# Substitutions in a nanobody directed at an EthD domain protein

An arginine on a strand of the target, an EthD domain-containing protein from Alphaproteobacteria, offered the starting nanobody both a long side chain to lie against and a backbone to pair with. Neighbouring helices completed the site. All structures, and every gain, loss or unchanged outcome, were computed rather than measured.

Target sequence: MPAAFFIVRATVTDPAKRAAFDAWYSREHVPDAVKSFGATRAWRYWSLTEPSLHHAMYQFPDQDALDRAMSGPHLDRLIADFNRDWPDETRTREMLVLAEEFVP

Starting nanobody: QVQLVESGGGVVQTGDSLMLSCTVSGHTFKYYSLGWFRQTPRKQREFVAAIGLGETLTIYGNSVKGRFTVSRDNAKNMVYLRMNSLKPEDTAVYFCAVDAKNHFRLSREENYDYWGQGTQVTVSS

A model of the two together, with the target as the first chain:
Amino acid sequence: MPAAFFIVRATVTDPAKRAAFDAWYSREHVPDAVKSFGATRAWRYWSLTEPSLHHAMYQFPDQDALDRAMSGPHLDRLIADFNRDWPDETRTREMLVLAEEFVP
Amino acid sequence: QVQLVESGGGVVQTGDSLMLSCTVSGHTFKYYSLGWFRQTPRKQREFVAAIGLGETLTIYGNSVKGRFTVSRDNAKNMVYLRMNSLKPEDTAVYFCAVDAKNHFRLSREENYDYWGQGTQVTVSS
Repeated sequence: MPAAFFIVRATVTDPAKRAAFDAWYSREHVPDAVKSFGATRAWRYWSLTEPSLHHAMYQFPDQDALDRAMSGPHLDRLIADFNRDWPDETRTREMLVLAEEFVP
Repeated sequence: QVQLVESGGGVVQTGDSLMLSCTVSGHTFKYYSLGWFRQTPRKQREFVAAIGLGETLTIYGNSVKGRFTVSRDNAKNMVYLRMNSLKPEDTAVYFCAVDAKNHFRLSREENYDYWGQGTQVTVSS
């Protein structure tokens, strides 16, 4: 079964907030989300072409594991935690299934 | 392309209940957030209710909270709005909508990408 991924894109429009957002996401949010979702790995990115844009990506063993995480109770709590601390920042999300991993 | 078709509207009396249904095309339904909005001639479109990817993330507009319930059936590609204790003020065209980008704020109509044609609900005194 191919791996599946959940991506959250957040826009931090105010440059003055980005350092605090970065630290909060690293110290609190990613560890909580990985544990709560049962993710196998996670990554965070700042976009090089859109400086306001942050990505968090969570890996799951397969699509069934992703679907369980997205329909479970922990997602609502994580959303509430984000909205409490970052009320002005907007987000979108994406769900992906691995088509190919190429290792040179 | 996502297509939405509402059904279940009609003329009812004050205090009655009614259930609206919305059929959403496509096999990716379970990855969408879904909303219900309503429009009257005198007011801009009003948020009614929304449901996220899981059945537990539901939110309601203040005017319908406690009376309306939103739910979804992923196997049938359907979203529902159960409307109890209907009032004349609930008279409107009701629209279902899909947020295909899965915004985290579900009450904002500008976050919805696809819309149904609407179904009329009329509540008589």

Numbering is sequential along each chain and follows no antibody scheme. Initially, the binder's CDR1 loop engaged target Gln63, Asp67 and Met95. CDR2 reached target Asp76, Arg93 and Met95, while CDR3 lay along the strand carrying Arg93, the arginine above. Each variant was built on and compared with the best design so far, called the template.

## Lys101Asn, His103Arg and Arg105Phe

With Lys101Asn, His103Arg and Arg105Phe in CDR3, predicted binding improved. Asn101 kept the backbone pairing with target Arg93 and added contact with Thr92, whereas Arg103 only grazed the strand that histidine had rested against. Phe105 exchanged hydrogen bonding to the backbone of target Pro87 and Glu89 for packing along Glu89 to Arg91. Although no single substitution could be credited, all three entered the template.

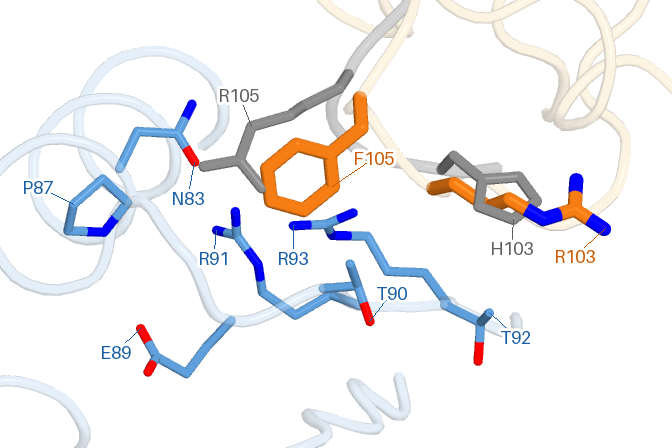
Arg105Phe and His103Arg near target Glu89 to Arg93, with old side chains gray, new ones orange and target residues blue. Dashes in these pictures mark polar contacts in a single prediction; some don't hold up in repeat predictions, and the text doesn't count them.

## Leu53Tyr, Leu57Asn and Phe104Tyr

The Leu53Tyr, Leu57Asn and Phe104Tyr mutant looked like a step backward in the predictions and was dropped. In CDR2, position 53 shifted from target Leu75 to Met70 and Met95. Asn57 lost leucine's backbone hydrogen bond to target Asp76 and its packing against Asp76 and Ile79, a plausible cost of the more polar side chain. Tyr104 kept phenylalanine's contacts and added target Arg91.

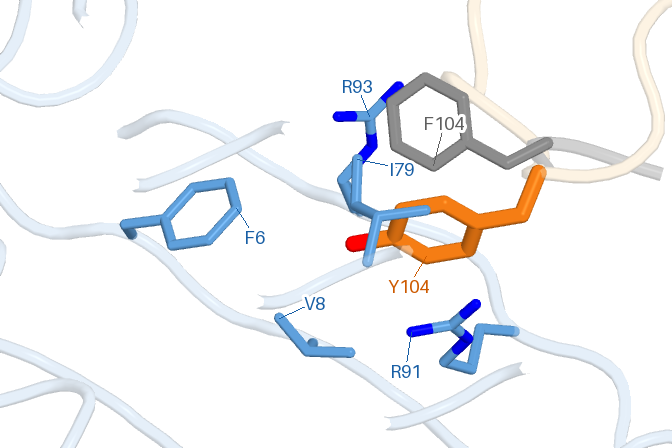
Phe104Tyr beside target Ile79, Arg91 and Arg93.

## Phe105Arg and Asn111Asp

The Phe105Arg and Asn111Asp variant gained predicted affinity and became the template. The restored Arg105 only brushed target Thr90, giving up phenylalanine's broader packing, and CDR3 position 111 had no lasting target contact in either form. The contacts did not explain the gain.

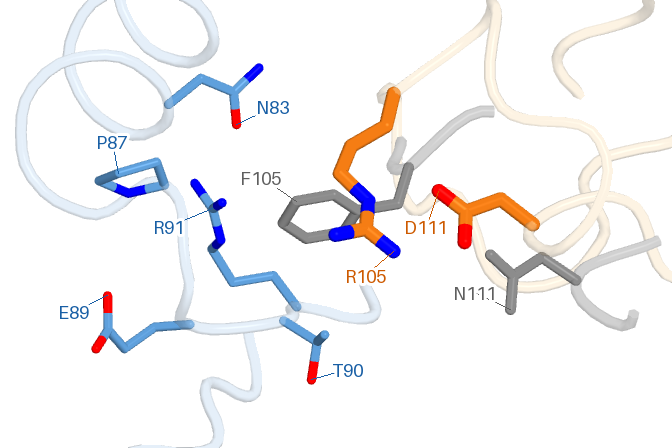
Phe105Arg and Asn111Asp, with target Glu89, Thr90 and Arg91.

## Leu57Phe, Arg103Ser and Phe104Ile

Here Leu57Phe, Arg103Ser and Phe104Ile lowered predicted binding and were not kept. Phe57 lay against target Ile79 instead of Asp76, and Ser103 lost the backbone hydrogen bond that Arg103 made to target Arg93 in this template. Ile104 left target Leu75 and paired with the backbone of Arg91. The added pairing apparently did not offset the losses.

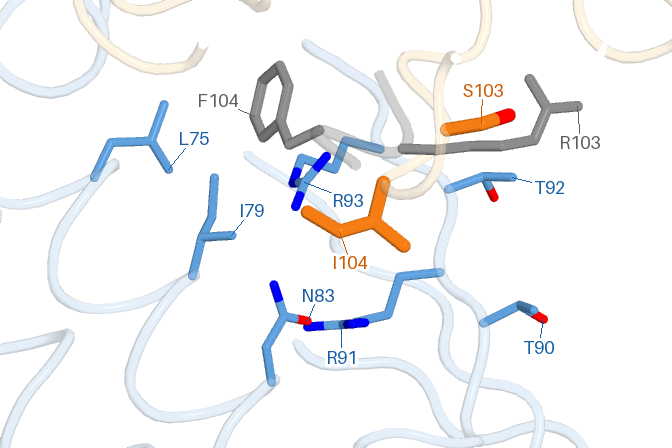
Phe104Ile and Arg103Ser near target Leu75, Ile79, Arg91 and Arg93.

## Lys30Arg, Tyr31Phe and Arg103Lys

Due to Lys30Arg, Tyr31Phe and Arg103Lys, the modelled interaction was undermined, so the template stood. Arg30 preserved the salt bridge to target Asp67, and Lys103 the backbone bond to target Arg93. Phe31, lacking tyrosine's hydroxyl, lost hydrogen bonding to target Gln63 and Asp67 and touched only Met95, making it the likeliest cause.

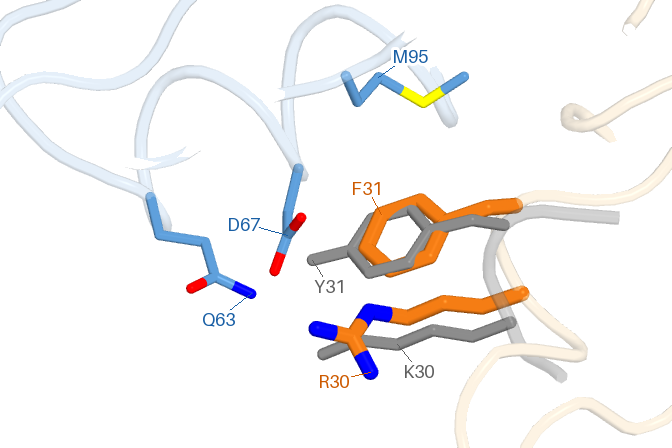
Tyr31Phe and Lys30Arg facing target Gln63, Asp67 and Met95.

## Leu53Arg, Leu57Phe and Phe104Pro

With Leu53Arg, Leu57Phe and Phe104Pro, predicted binding weakened sharply, and the variant was discarded without a reliable bound structure. In the template, Leu53 and Phe104 covered the greasy target residues Met70, Leu75 and Ile79, and Leu57 touched Asp76. A charge on that patch, or a proline constraining CDR3, may have been disruptive.

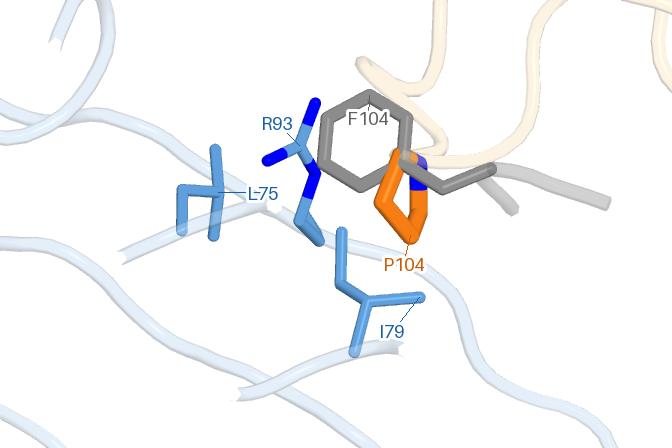
Phe104Pro, with target Leu75, Ile79 and Arg93.

## Leu53Ile, Phe104Asn and Arg108Pro

The Leu53Ile, Phe104Asn and Arg108Pro mutant looked like an improvement in the calculations and replaced the template. Ile53 preserved contact with target Met70 and Leu75. Asn104 gave up target Leu75 but stayed against Ile79 and Arg93, adding a hydrogen bond to Arg93 and a backbone one to Asn83. Position 108 remained off the interface. Binder Gly54, Glu55 and Thr56 also gained backbone hydrogen bonds to target Asp76, suggesting that CDR2 sat better around this carboxylate.

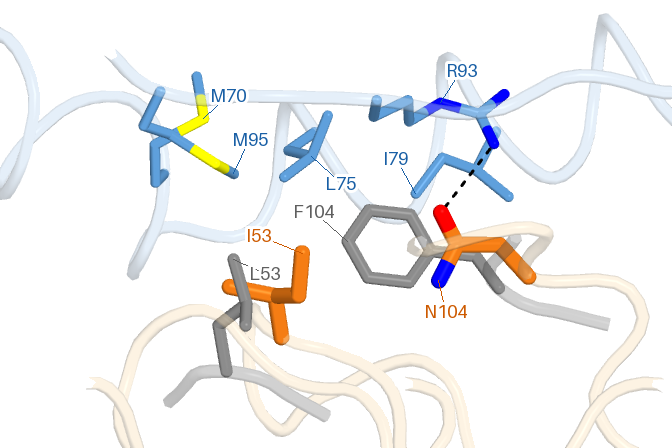
Phe104Asn and Leu53Ile among target Met70, Leu75, Ile79 and Arg93.

## Gly54Leu and Arg103Gln

The Gly54Leu and Arg103Gln variant lost much of its predicted affinity and was rejected. It could not be placed reliably on the target. The original residues had made backbone hydrogen bonds to target Asp76 and Arg93, respectively, and leucine may have crowded a close approach that glycine allowed.

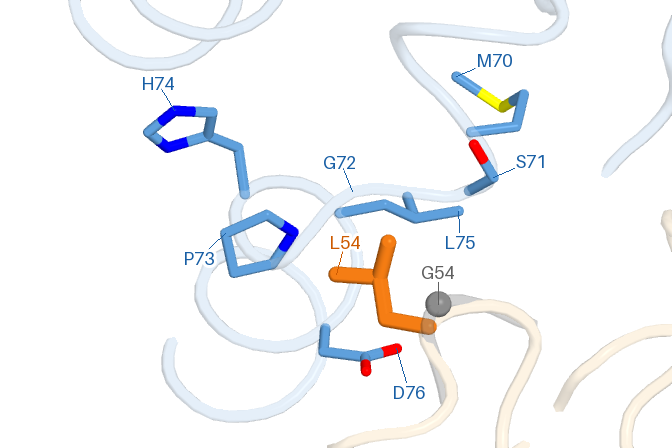
Gly54Leu laid onto the template's pose, near target Met70 to Asp76.

## Leu34Met, Glu109Pro and Asp113Lys

Here Leu34Met in CDR1, with Glu109Pro and Asp113Lys in CDR3, raised predicted binding, and all were carried forward. None of these positions contacted the target consistently, before or after. Elsewhere, Ile53 reached target Met95 and Asn102 bonded to the backbone of target Arg93. Gly54 lost its bond to target Asp76, and Asn104 its contacts with target Ile79 and Asn83. The benefit was presumably indirect, perhaps through loop shape.

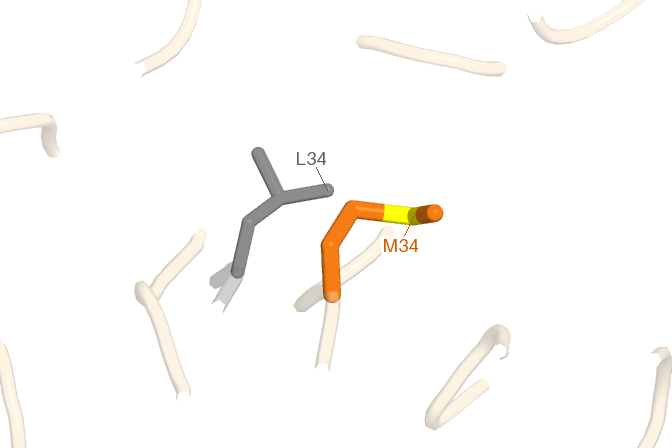
Leu34Met, with no target residue near enough to be drawn.

## Ile53Asn, Thr56Ser and Asn102Phe

Due to Ile53Asn, Thr56Ser and Asn102Phe, the predicted interaction was severely undermined, and the variant, which yielded no dependable complex, was set aside. Ile53 had covered target Leu75 and Met95, Thr56 had bonded to target Asp76, and Asn102 to target Arg93. Serine retained a hydroxyl, so the lost nonpolar surface at 53 and amide at 102 were the stronger suspects.

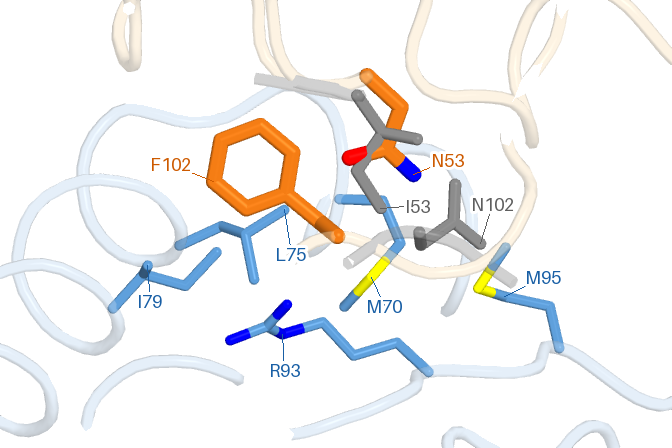
Asn102Phe and Ile53Asn laid onto the template's pose, near target Leu75, Arg93 and Met95.

## Thr28Asn, Lys30Arg and Asp99Glu

With Thr28Asn, Lys30Arg and Asp99Glu, predicted binding weakened, and the template was retained. Position 30 kept its salt bridge to target Asp67, while positions 28 and 99 stayed off the interface. Binder Leu57 lost its packing against target Asp76 and Arg103 gained contact with target Thr92, shifts that offered no clear explanation.

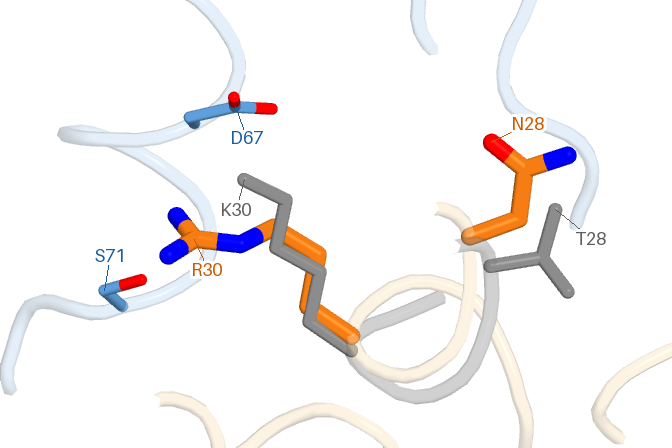
Lys30Arg and Thr28Asn, with target Asp67 and Ser71.

## Ile53Gln, Gly54His and Asn101Ser

The Ile53Gln, Gly54His and Asn101Ser mutant looked like a large step backward in the predictions and was dropped. Ser101 reproduced asparagine's contacts. His54 reached much further than glycine, lying along target Ser71 to Pro73 and hydrogen bonding to Asp76 and the Ser71 backbone. Gln53, however, only skimmed target Leu75 and Met95, which isoleucine had covered. The new polar contacts apparently could not replace that hydrophobic fit.

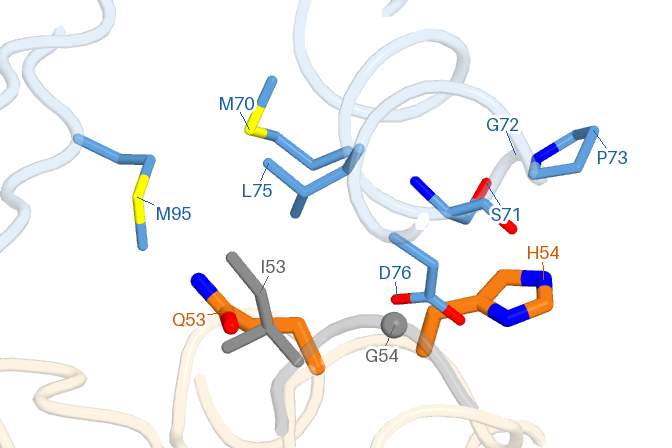
Gly54His and Ile53Gln near target Ser71, Leu75, Asp76 and Met95.

## Leu57Ser, Asn101Asp and Asn102Gly

The Leu57Ser, Asn101Asp and Asn102Gly variant lost predicted affinity heavily and was rejected, with no trustworthy bound arrangement. Serine removed most of the side chain that had lain against target Asp76 and Ile79. Both asparagines had bonded to target Arg93, and a flexible glycine at 102 may have loosened that attachment.

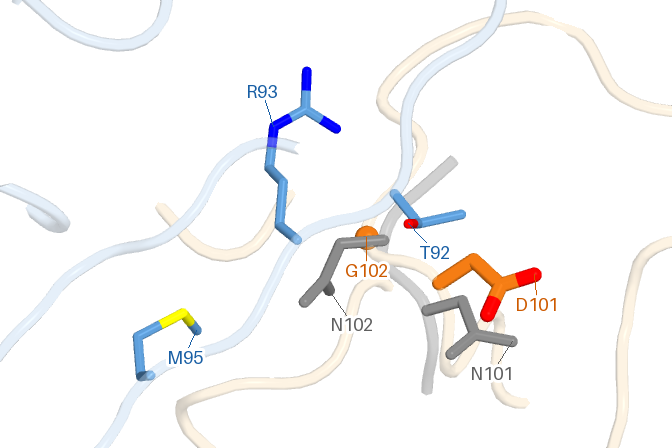
Asn102Gly and Asn101Asp beside target Thr92, Arg93 and Met95.

## Tyr31Ala, Leu57Tyr and Asn101Asp

Here Tyr31Ala, Leu57Tyr and Asn101Asp greatly lowered predicted binding and were not kept. Tyr57 retained leucine's contacts and added a hydrogen bond to target Asn83, while Asp101 matched asparagine's contacts. Ala31 lost target Gln63 and Asp67 and scarcely reached Met95. As with Phe31, removal of the tyrosine's interactions was the most apparent cause.

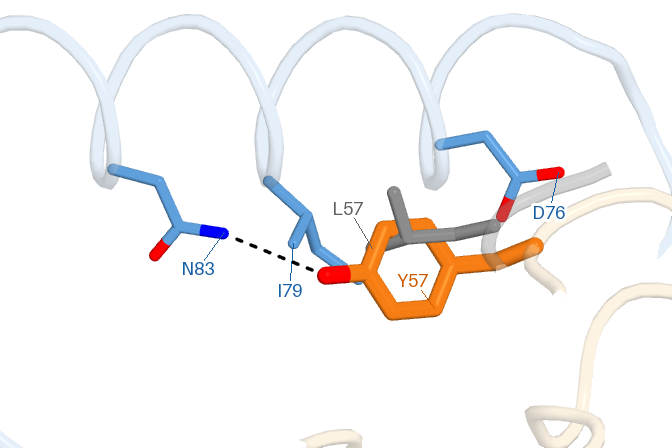
Leu57Tyr beside target Asp76, Ile79 and Asn83.

## Lys30Arg, Gly54Asp and Arg103His

Due to Lys30Arg, Gly54Asp and Arg103His, the modelled interaction was strongly undermined, leaving the template in place. Arg30 kept the salt bridge to target Asp67, and His103 contacted target Thr92 and Arg93 more closely than arginine had. Asp54 put a negative charge next to target Asp76. Repulsion probably added to the difficulty of fitting any side chain there.

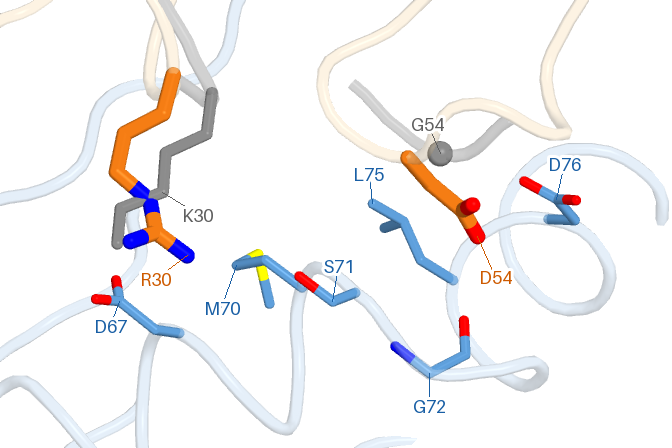
Gly54Asp and Lys30Arg near target Asp67, Leu75 and Asp76.

## Lys30Arg and Ala100Leu

With Lys30Arg and Ala100Leu, predicted binding held about steady, and the template was unchanged. Arg30 supplemented the salt bridge with packing against target Asp67 and a hydrogen bond to Ser71. Leu100, like alanine, only grazed target Arg93. This suggested that Lys30Arg was tolerated and that its companion substitutions had driven the earlier losses.

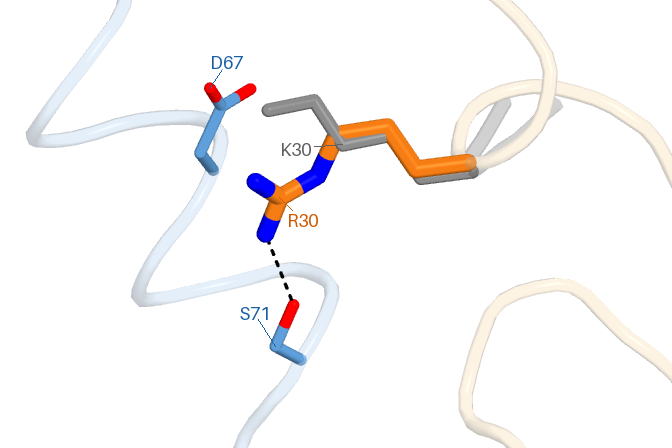
Lys30Arg beside target Asp67 and Ser71.

## The final design

The best design carried Leu34Met, Leu53Ile, Lys101Asn, His103Arg, Phe104Asn, Arg108Pro, Glu109Pro, Asn111Asp and Asp113Lys. It was predicted to bind far better than the starting nanobody, with moderate confidence in the modelled interface.

Final sequence: QVQLVESGGGVVQTGDSLMLSCTVSGHTFKYYSMGWFRQTPRKQREFVAAIGIGETLTIYGNSVKGRFTVSRDNAKNMVYLRMNSLKPEDTAVYFCAVDANNRNRLSPPEDYKYWGQGTQVTVSS

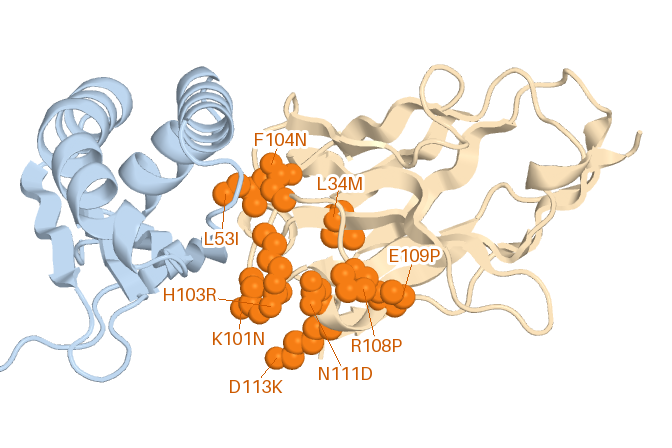
The final complex, with the target pale blue, the binder pale orange and side chains differing from the start as orange spheres.

## What the predictions favored

Because substitutions came in groups, these preferences remain inferences. In CDR1, the predictions favored lysine or arginine at 30, opposite target Asp67, and tyrosine at 31, whose hydroxyl and ring together could serve target Gln63, Asp67 and Met95.

In CDR2, they favored isoleucine or leucine at 53 for target Leu75 and Met95, glycine at 54, and leucine at 57 against target Ile79. The backbone of binder residues 55 to 57 and the Thr56 hydroxyl held target Asp76. In CDR3, asparagines at 101 and 102 bonded to target Arg93, largely through the backbone, and Arg105 rested against target Thr90. Arg103 and Asn104 were also retained, although neither made firm contact in the final model.

The predictions argued against replacing Tyr31, Leu57 or Asn102, against polar or charged residues at 53, and against the side chains tried at 54, whether bulky or acidic. Extra contacts alone did not ensure better predicted binding when these positions were disturbed.